Mutating a minibinder against a lipocalin-like domain-containing protein

The target was a lipocalin-like domain-containing protein.

Target sequence: MTAPAGCQLIGRWRIIEADLWDRGYLNLGGPATITIGPDNNGEIAFGALQAGLDLSYGLSIVHFTWGGCDEMDDVTGDGHAELLDDGSIEITFAYHNGDEAILKAVRQTSSTAC

Starting binder sequence: LSREDKRALRVIHIAFKNPGGDEFYMKEAKEYLKIVKKDEKLRKIIAEELKALSPDAYERYLKYLKEV

This is the structural model for those sequences.
Amino acid sequence: MTAPAGCQLIGRWRIIEADLWDRGYLNLGGPATITIGPDNNGEIAFGALQAGLDLSYGLSIVHFTWGGCDEMDDVTGDGHAELLDDGSIEITFAYHNGDEAILKAVRQTSSTAC
Amino acid sequence: LSREDKRALRVIHIAFKNPGGDEFYMKEAKEYLKIVKKDEKLRKIIAEELKALSPDAYERYLKYLKEV
Repeated sequence: MTAPAGCQLIGRWRIIEADLWDRGYLNLGGPATITIGPDNNGEIAFGALQAGLDLSYGLSIVHFTWGGCDEMDDVTGDGHAELLDDGSIEITFAYHNGDEAILKAVRQTSSTAC
Repeated sequence: LSREDKRALRVIHIAFKNPGGDEFYMKEAKEYLKIVKKDEKLRKIIAEELKALSPDAYERYLKYLKEV
């Protein structure tokens, strides 16, 4: 399998905003992050949610399914991350039970504070 | 792309990523293909995305597109 050459979404991203949760909740368990790896695997953590991602690479978008836990509950869903013009990503994070969250994330680098 | 178009792409992309894909996504993908078949613009976008994903995924997409 070939990820698009120079897939700009691969990396570690800090989730800075969400439509369904405030920043206090997002960072409840530590820094809220999404990691998009090059090997069809990723992970996302925010609030009480921790989930693994199964990635499907598009041209400027990464689709995924996810599964993990939200506090004590097993939860699953799907979604995508889309690269924006300013270099951030917009994440659609959809639960199989019907809820859908829109998250905003910026690239995390070792040389800068978020 | 509209929100509905992005969901169609997402479901189709997930469904055809692997041979013998997830039954839930295959079912939804086949419903979306009926819409995609009639929308040349969306059909081309999805074709390009699946070509980038893998030749096998693109071939599965074409197969099921013909069947709906």

The structures and binding outcomes described here were all predicted by computer, not measured.

Trial 1. R3K+R10A sent computed binding down from the starting design, the current lead. On the binder's first helix, Arg3 had only grazed target Glu100, but Arg10 had formed salt bridges with target Asp78 and Glu100 and a hydrogen bond with His80. Alanine can make neither, which probably mattered, although the variant could not be placed reliably on the target.

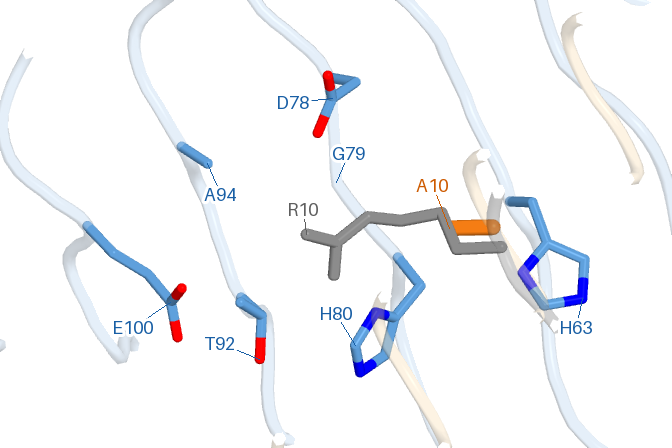
R10A near target Asp78, His80 and Glu100, with the old side chain gray, the new one orange and target residues blue. Dashes in these pictures mark polar contacts in a single prediction; the text follows the consensus of the predictions, so the two can differ.

Trial 2. With R3Y+E49Q+L53M, computed binding fell steeply. Glu49, on the binder's third helix, had rested against the target's Gly58–Leu59 loop and hydrogen-bonded to the Leu59 backbone, while binder Leu53 touched target Met1. Glutamine keeps glutamate's shape without its charge and might have weakened that bond, but no dependable complex emerged to show it.

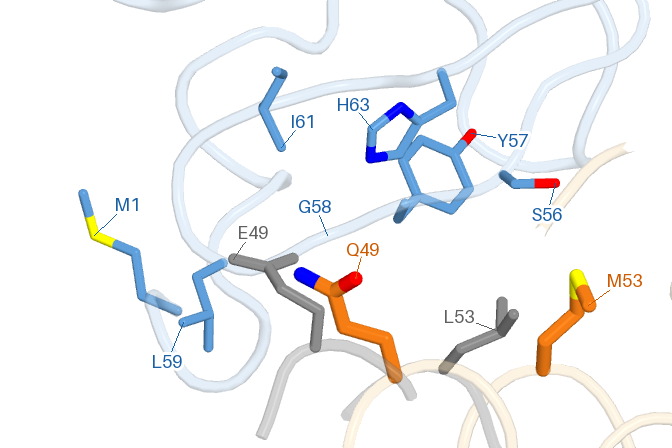
E49Q and L53M beside target Met1, Gly58 and Leu59.

Trial 3. R7Y+K17L+E49R also took computed binding far down. Binder Arg7 had brushed target Asp78, and Lys17 had paired with target Asp54 and bonded to the Leu55 backbone. Leucine offers no charge or side-chain donor, and arginine reversed the charge at binder position 49. The binding mode became uncertain, so these remained possible causes only.

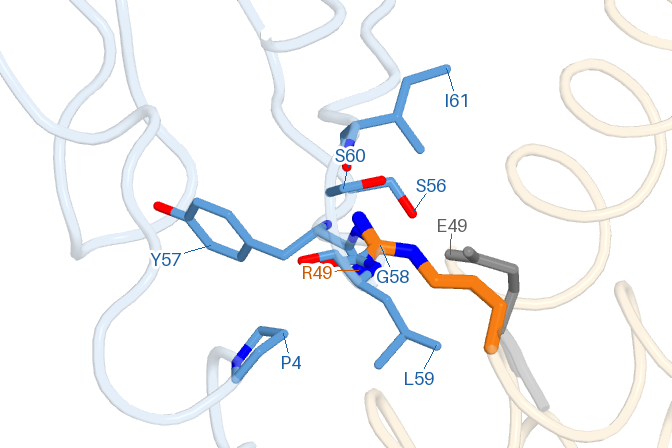
E49R near target Gly58 and Leu59, with the variant overlaid on the earlier design's pose.

Trial 4. Computed binding dropped sharply with K6D+R10L. Binder Lys6 had formed a salt bridge with target Glu82, which aspartate would be expected to repel, and leucine could not replace Arg10's polar contacts. The model found no convincing placement, plausibly because two positive charges had been taken from an acidic surface.

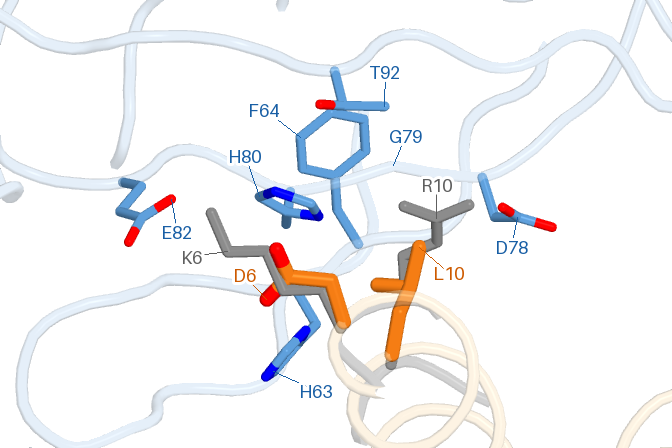
R10L and K6D near target Asp78, His80 and Glu82, superimposed on the earlier design's pose.

Trial 5. H13Y+Y64L brought a large fall in computed binding. Binder His13 had nestled against target Ser56, Tyr57 and His63, hydrogen-bonding to Ser56 and the Tyr57 backbone. Tyrosine is longer and lacks the ring nitrogens. Binder Tyr64, on the fourth helix, had no lasting target contact, though it might have supported the fold. The resulting complex was too uncertain to interpret.

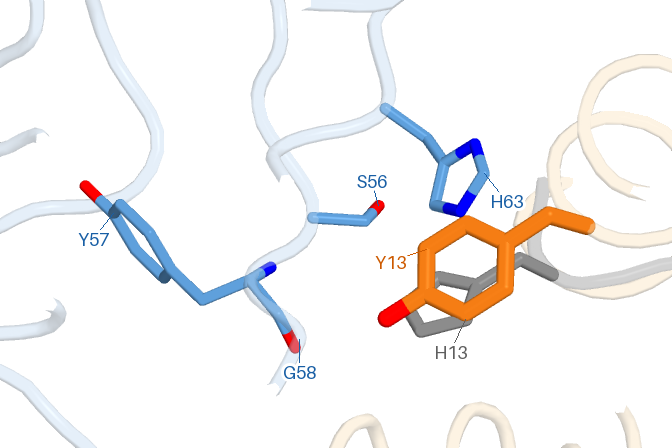
H13Y beside target Ser56, Tyr57 and His63.

Trial 6. R10Q+H13V lowered computed binding and left the binder's position unresolved. Glutamine can hydrogen-bond but cannot reproduce Arg10's salt bridges, and valine has nothing polar to offer target Ser56. Either loss could have been responsible.

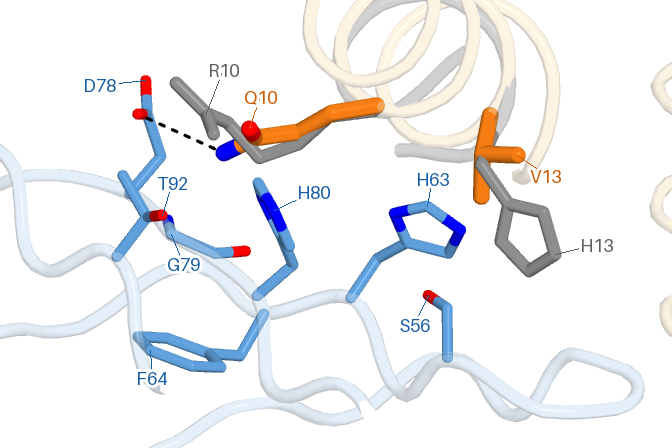
R10Q and H13V near target Ser56, His63, Asp78 and His80.

Trial 7. Under L9N+Y25S+E49V, computed binding went a long way down. Binder Leu9 had leaned on target His63. Tyr25, on the binder's second helix, had covered target Thr65 and Asp78 and hydrogen-bonded to Asp78 and His96. Serine keeps a hydroxyl without that reach, asparagine is less hydrophobic than leucine, and valine cannot mimic Glu49's carboxylate. With no trustworthy structure, the effects could not be separated.

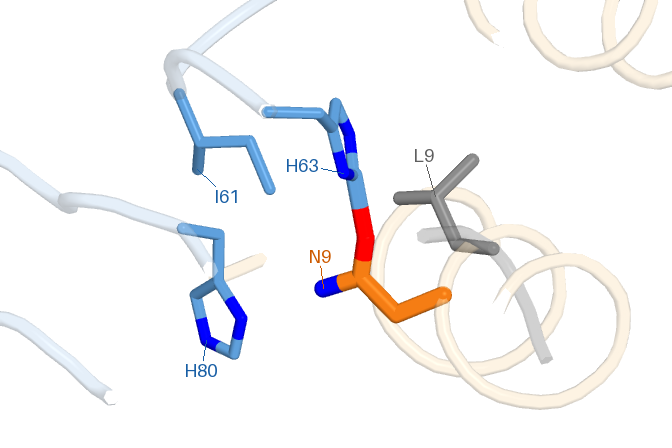
L9N near target Ile61, His63 and His80.

Trial 8. R10S+F24Y+E67Q raised computed binding, and this variant became the current lead. Binder Ser10 gave up the arginine's salt bridges but hydrogen-bonded to target His63 and His80, while binder Arg7 took over the pairing with Asp78. Binder Tyr24 skimmed target His96 much as phenylalanine had, and position 67 stayed clear of the target. The contacts suggested that a small hydroxyl suited the two histidines, though serine was not tested alone.

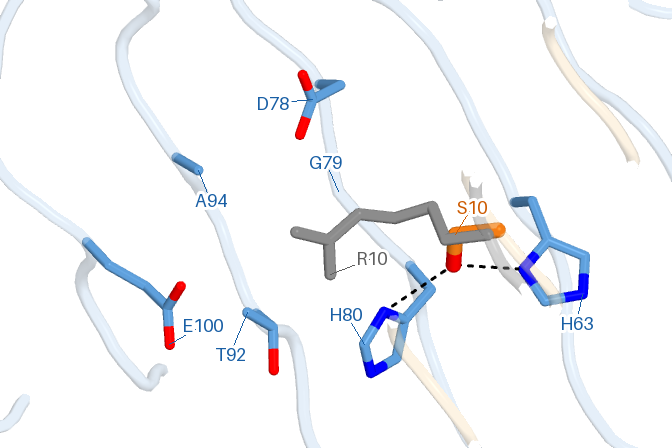
R10S among target His63, Asp78, His80 and Glu100.

Trial 9. H13Y+L53M moved computed binding down from the current lead. Binder Tyr13 still touched target Ser56 but lost the hydrogen bond to it and the contact with His63. Met53, in a binder loop, settled against target Gly58 and His63. Despite some new packing elsewhere, binder Ser10 lost its bond to target His80 and Lys17 its bond to the target backbone, suggesting a less favorable seating of the first helix.

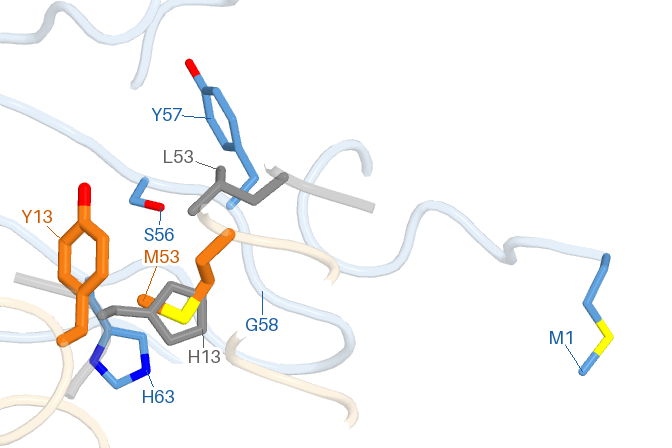
L53M and H13Y near target Ser56, Gly58 and His63.

Trial 10. Computed binding plunged with H13I+A15W+E49Y, and no credible complex was predicted. Isoleucine removed His13's capacity to bond with target Ser56, and tyrosine put a bulky ring where Glu49 had met the target loop. Binder Ala15 had not been an interface residue, so tryptophan there may have strained the binder itself.

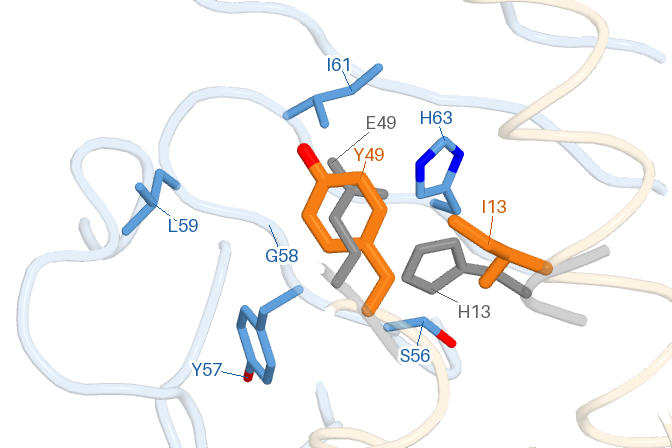
E49Y and H13I beside target Ser56, Leu59 and His63.

Trial 11. K6V+K17E+E49A drove computed binding far down. Valine could not maintain Lys6's salt bridge to target Glu82, glutamate at binder position 17 would face the like charge of target Asp54, and alanine could not supply Glu49's hydrogen bond. These were inferences from the old contacts, since the new arrangement was ill-defined.

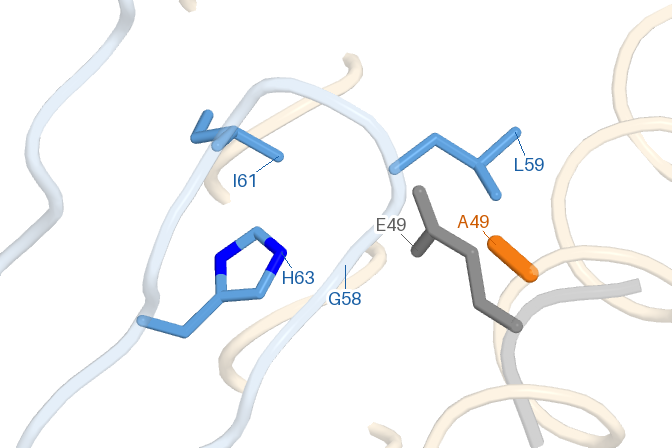
E49A near target Gly58, Leu59 and His63, shown in the earlier design's pose.

Trial 12. With E4R+E28R+S54P, computed binding went up, making this the current lead. Binder positions 4 and 54 made no persistent target contact before or after, but Arg28 on the second helix gained a salt bridge to target Asp78, and binder Arg7 added one to Glu100. Ser10 traded its bond to target His80 for one to the Gly79 backbone, and Lys17 lost its backbone bond. Better charge complementarity was a likely explanation, though no mutation was isolated.

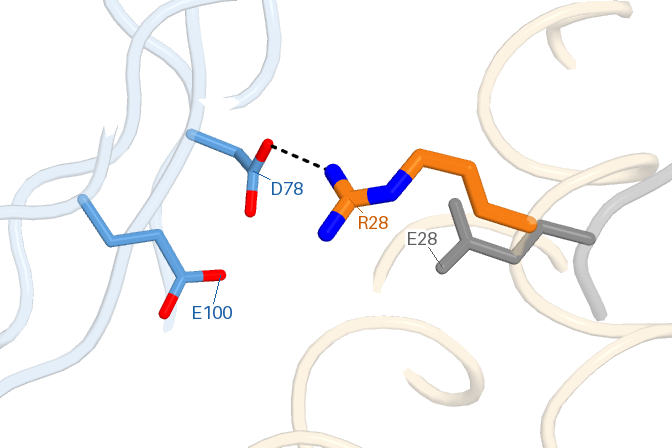
E28R with target Asp78 and Glu100.

Trial 13. R43Q+P55L lifted computed binding and was carried forward as the current lead. Neither binder site, 43 on the third helix or 55 in the following loop, engaged the target with its old or new side chain. Binder Glu49 did gain contact with target His63, perhaps through a small shift of its helix, but the contacts did not really explain the improvement.

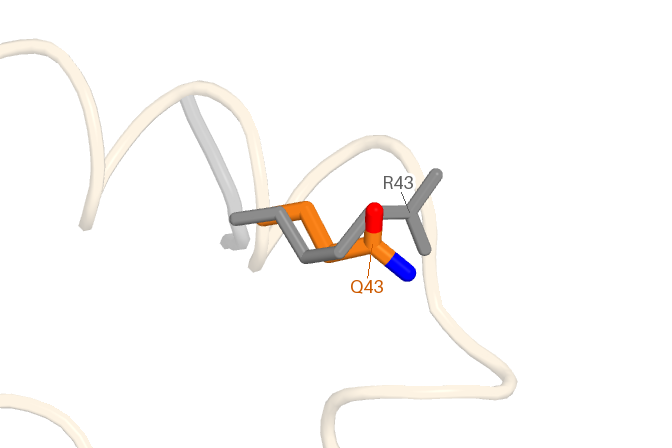
R43Q, with no target residue near enough to be drawn.

Trial 14. I14M+K17L+L53F cut computed binding severely. Binder Met14 lay against target Thr65 as isoleucine had, but Leu17 only brushed Ser56, where lysine had sat closely. Phe53 added just glancing contact with target Ser56 and Tyr57. Binder Arg7 lost its packing against target Glu100, and Glu49 its packing against His63. The nonpolar replacements seemed to loosen the interface, although these modest changes hardly accounted for so large a fall.

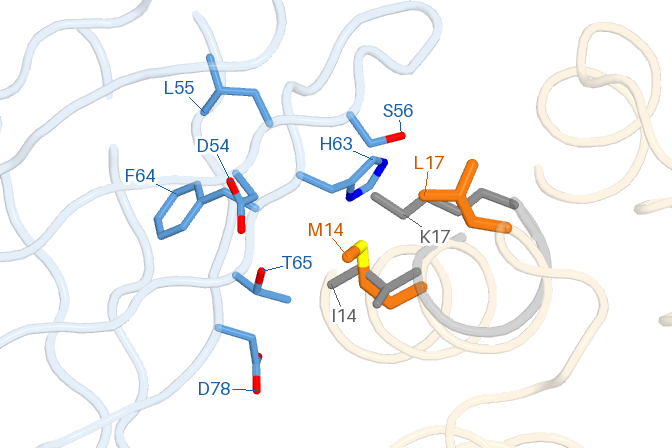
I14M and K17L near target Asp54, Ser56 and Thr65.

Trial 15. Computed binding declined with R3E+S10T+Y25I. Binder Arg3 had by now paired with target Glu90, and glutamate put a like charge there, despite bonding to His80 and Thr92. Binder Thr10 bonded to target His63 and His80 but not the Gly79 backbone. Ile25 lost tyrosine's Thr65 contact and His96 hydrogen bond, and binder His13 lost its bond to target His63. These costs apparently outweighed new interactions from binder Tyr24 to the target's Asn97 backbone and from Arg28 to Glu100.

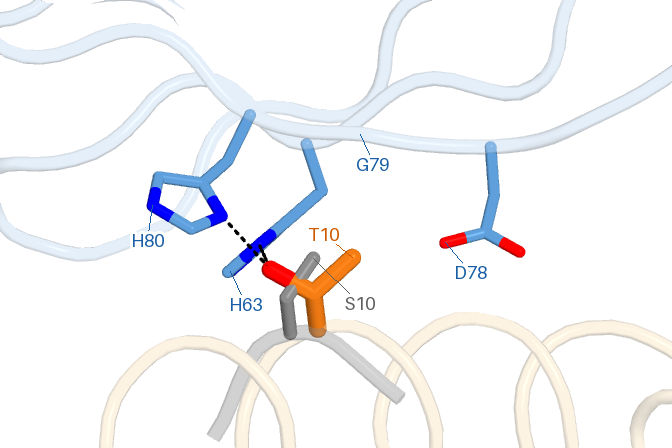
S10T beside target His63, Gly79 and His80.

Trial 16. L9N+H13G+Y25F pushed computed binding far down, with no reliable placement of the binder. Leu9 and His13 had both pressed against target His63, and His13 had bonded to it and to Ser56. Glycine removed that side chain and tends to destabilize helices, while phenylalanine lacked the hydroxyl that Tyr25 had offered target His96.

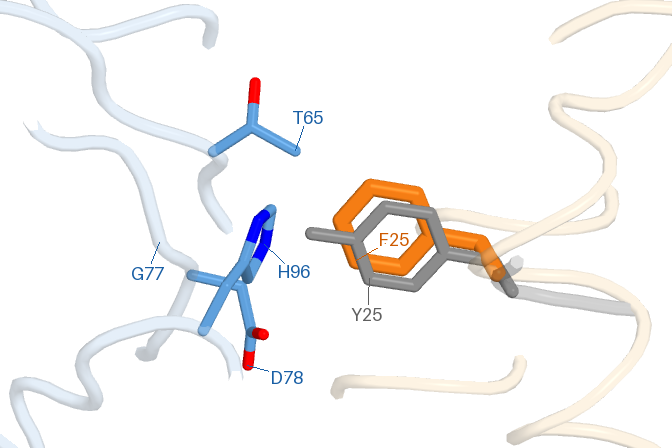
Y25F near target Thr65, Asp78 and His96.

Trial 17. For K6R+Y25F, computed binding went down. Binder Arg6 kept the salt bridge to target Glu82 and added one to Glu90, and Arg28 reached target Glu100. Binder Phe25 still covered target Thr65 and Asp78 but could not hydrogen-bond to His96. A decline despite extra salt bridges pointed to the tyrosine hydroxyl, although a cost from Arg6 could not be excluded.

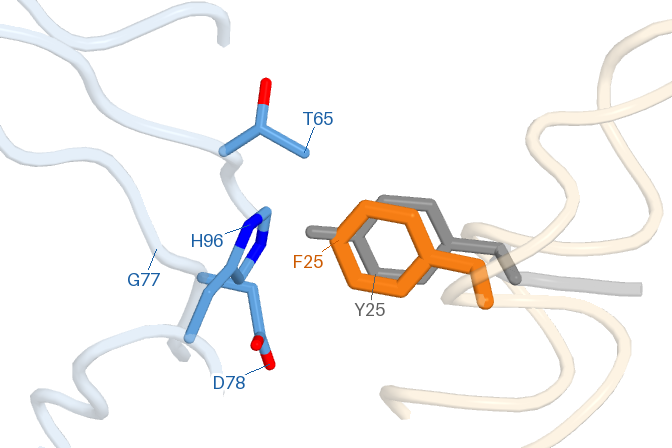
Y25F alongside target Thr65, Gly77, Asp78 and His96.

Trial 18. A steep drop in computed binding followed H13F+Y24E. Phenylalanine kept a ring at binder position 13 but could not bond to target Ser56 or His63. Glutamate removed the Tyr24 ring, which now rested on target His96, and added negative charge toward an acidic surface. Both were plausible causes, but the predicted complex was too doubtful to decide between them.

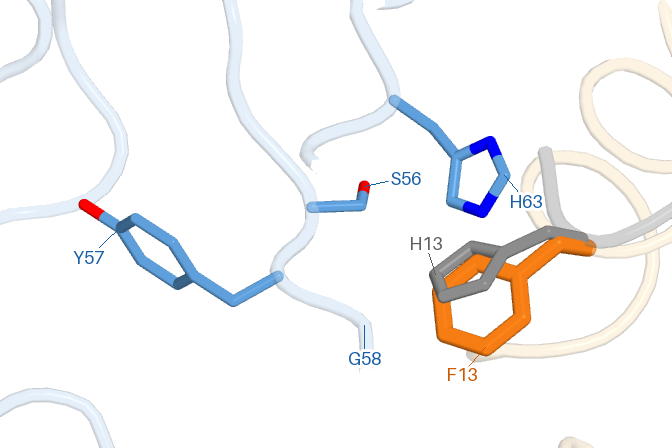
H13F near target Ser56, Tyr57 and His63.

Trial 19. H13I+Y24P+E49Y left computed binding far below the current lead. Binder His13 and Glu49 had both hydrogen-bonded to target His63, and Glu49 also held the Leu59 backbone. The replacements probably disrupted this network, while proline could have distorted the binder's second helix. Again the model settled on no clear binding mode.

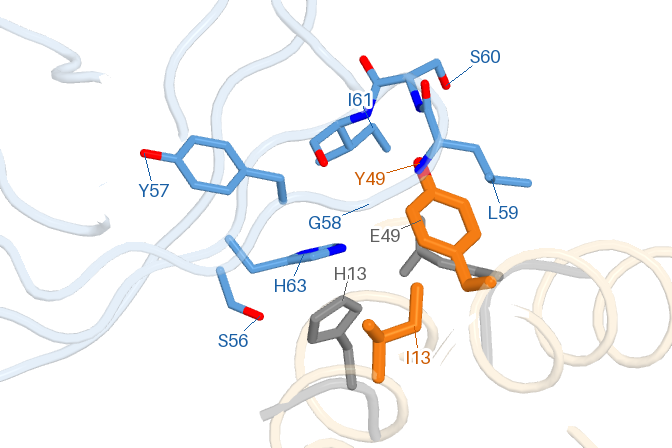
E49Y and H13I near target Ser56, Leu59 and His63, overlaid on the earlier design's pose.

The best design was that of trial 13, carrying E4R+R10S+F24Y+E28R+R43Q+S54P+P55L+E67Q. Its computed binding was far above that of the start, and its interface was predicted with confidence.

Final binder sequence: LSRRDKRALSVIHIAFKNPGGDEYYMKRAKEYLKIVKKDEKLQKIIAEELKALPLDAYERYLKYLKQV

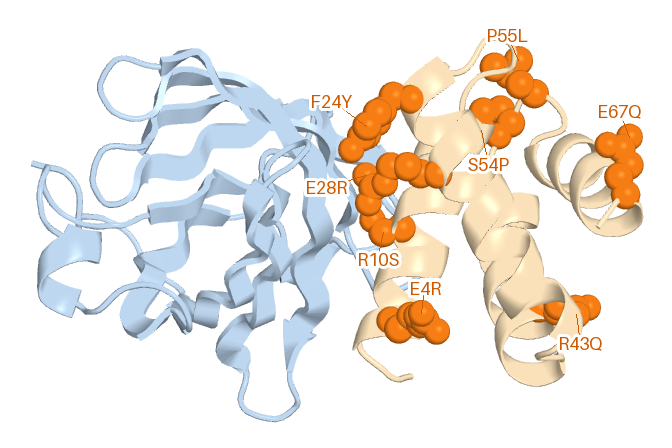
The whole final complex, with the target pale blue, the binder pale orange and side chains that differ from the start as orange spheres.

The predictions favored positive side chains facing the target's acidic residues: binder Arg3 at Glu90, Lys6 at Glu82, Arg7 at Asp78 and Glu100, and Arg28 at Asp78. Around target His63 they favored well-fitted hydrogen bonding, from a small serine at binder position 10, a histidine at 13 that also reached Ser56, and a glutamate at 49 that also held the Leu59 backbone. Binder Tyr25 supplied both a ring for target Thr65 and Asp78 and a hydroxyl for His96. Packing completed the interface, with binder Leu9 on target His63, Ile14 on Thr65, Lys17 on Ser56, Tyr24 on His96 and Glu48 on Leu59.

The predictions argued against acidic residues at binder positions 3, 6, 17 and 24, leucine at 17, and any tested replacement of His13, Tyr25 or Glu49. Because every trial combined mutations, these preferences were inferred from patterns, not established residue by residue.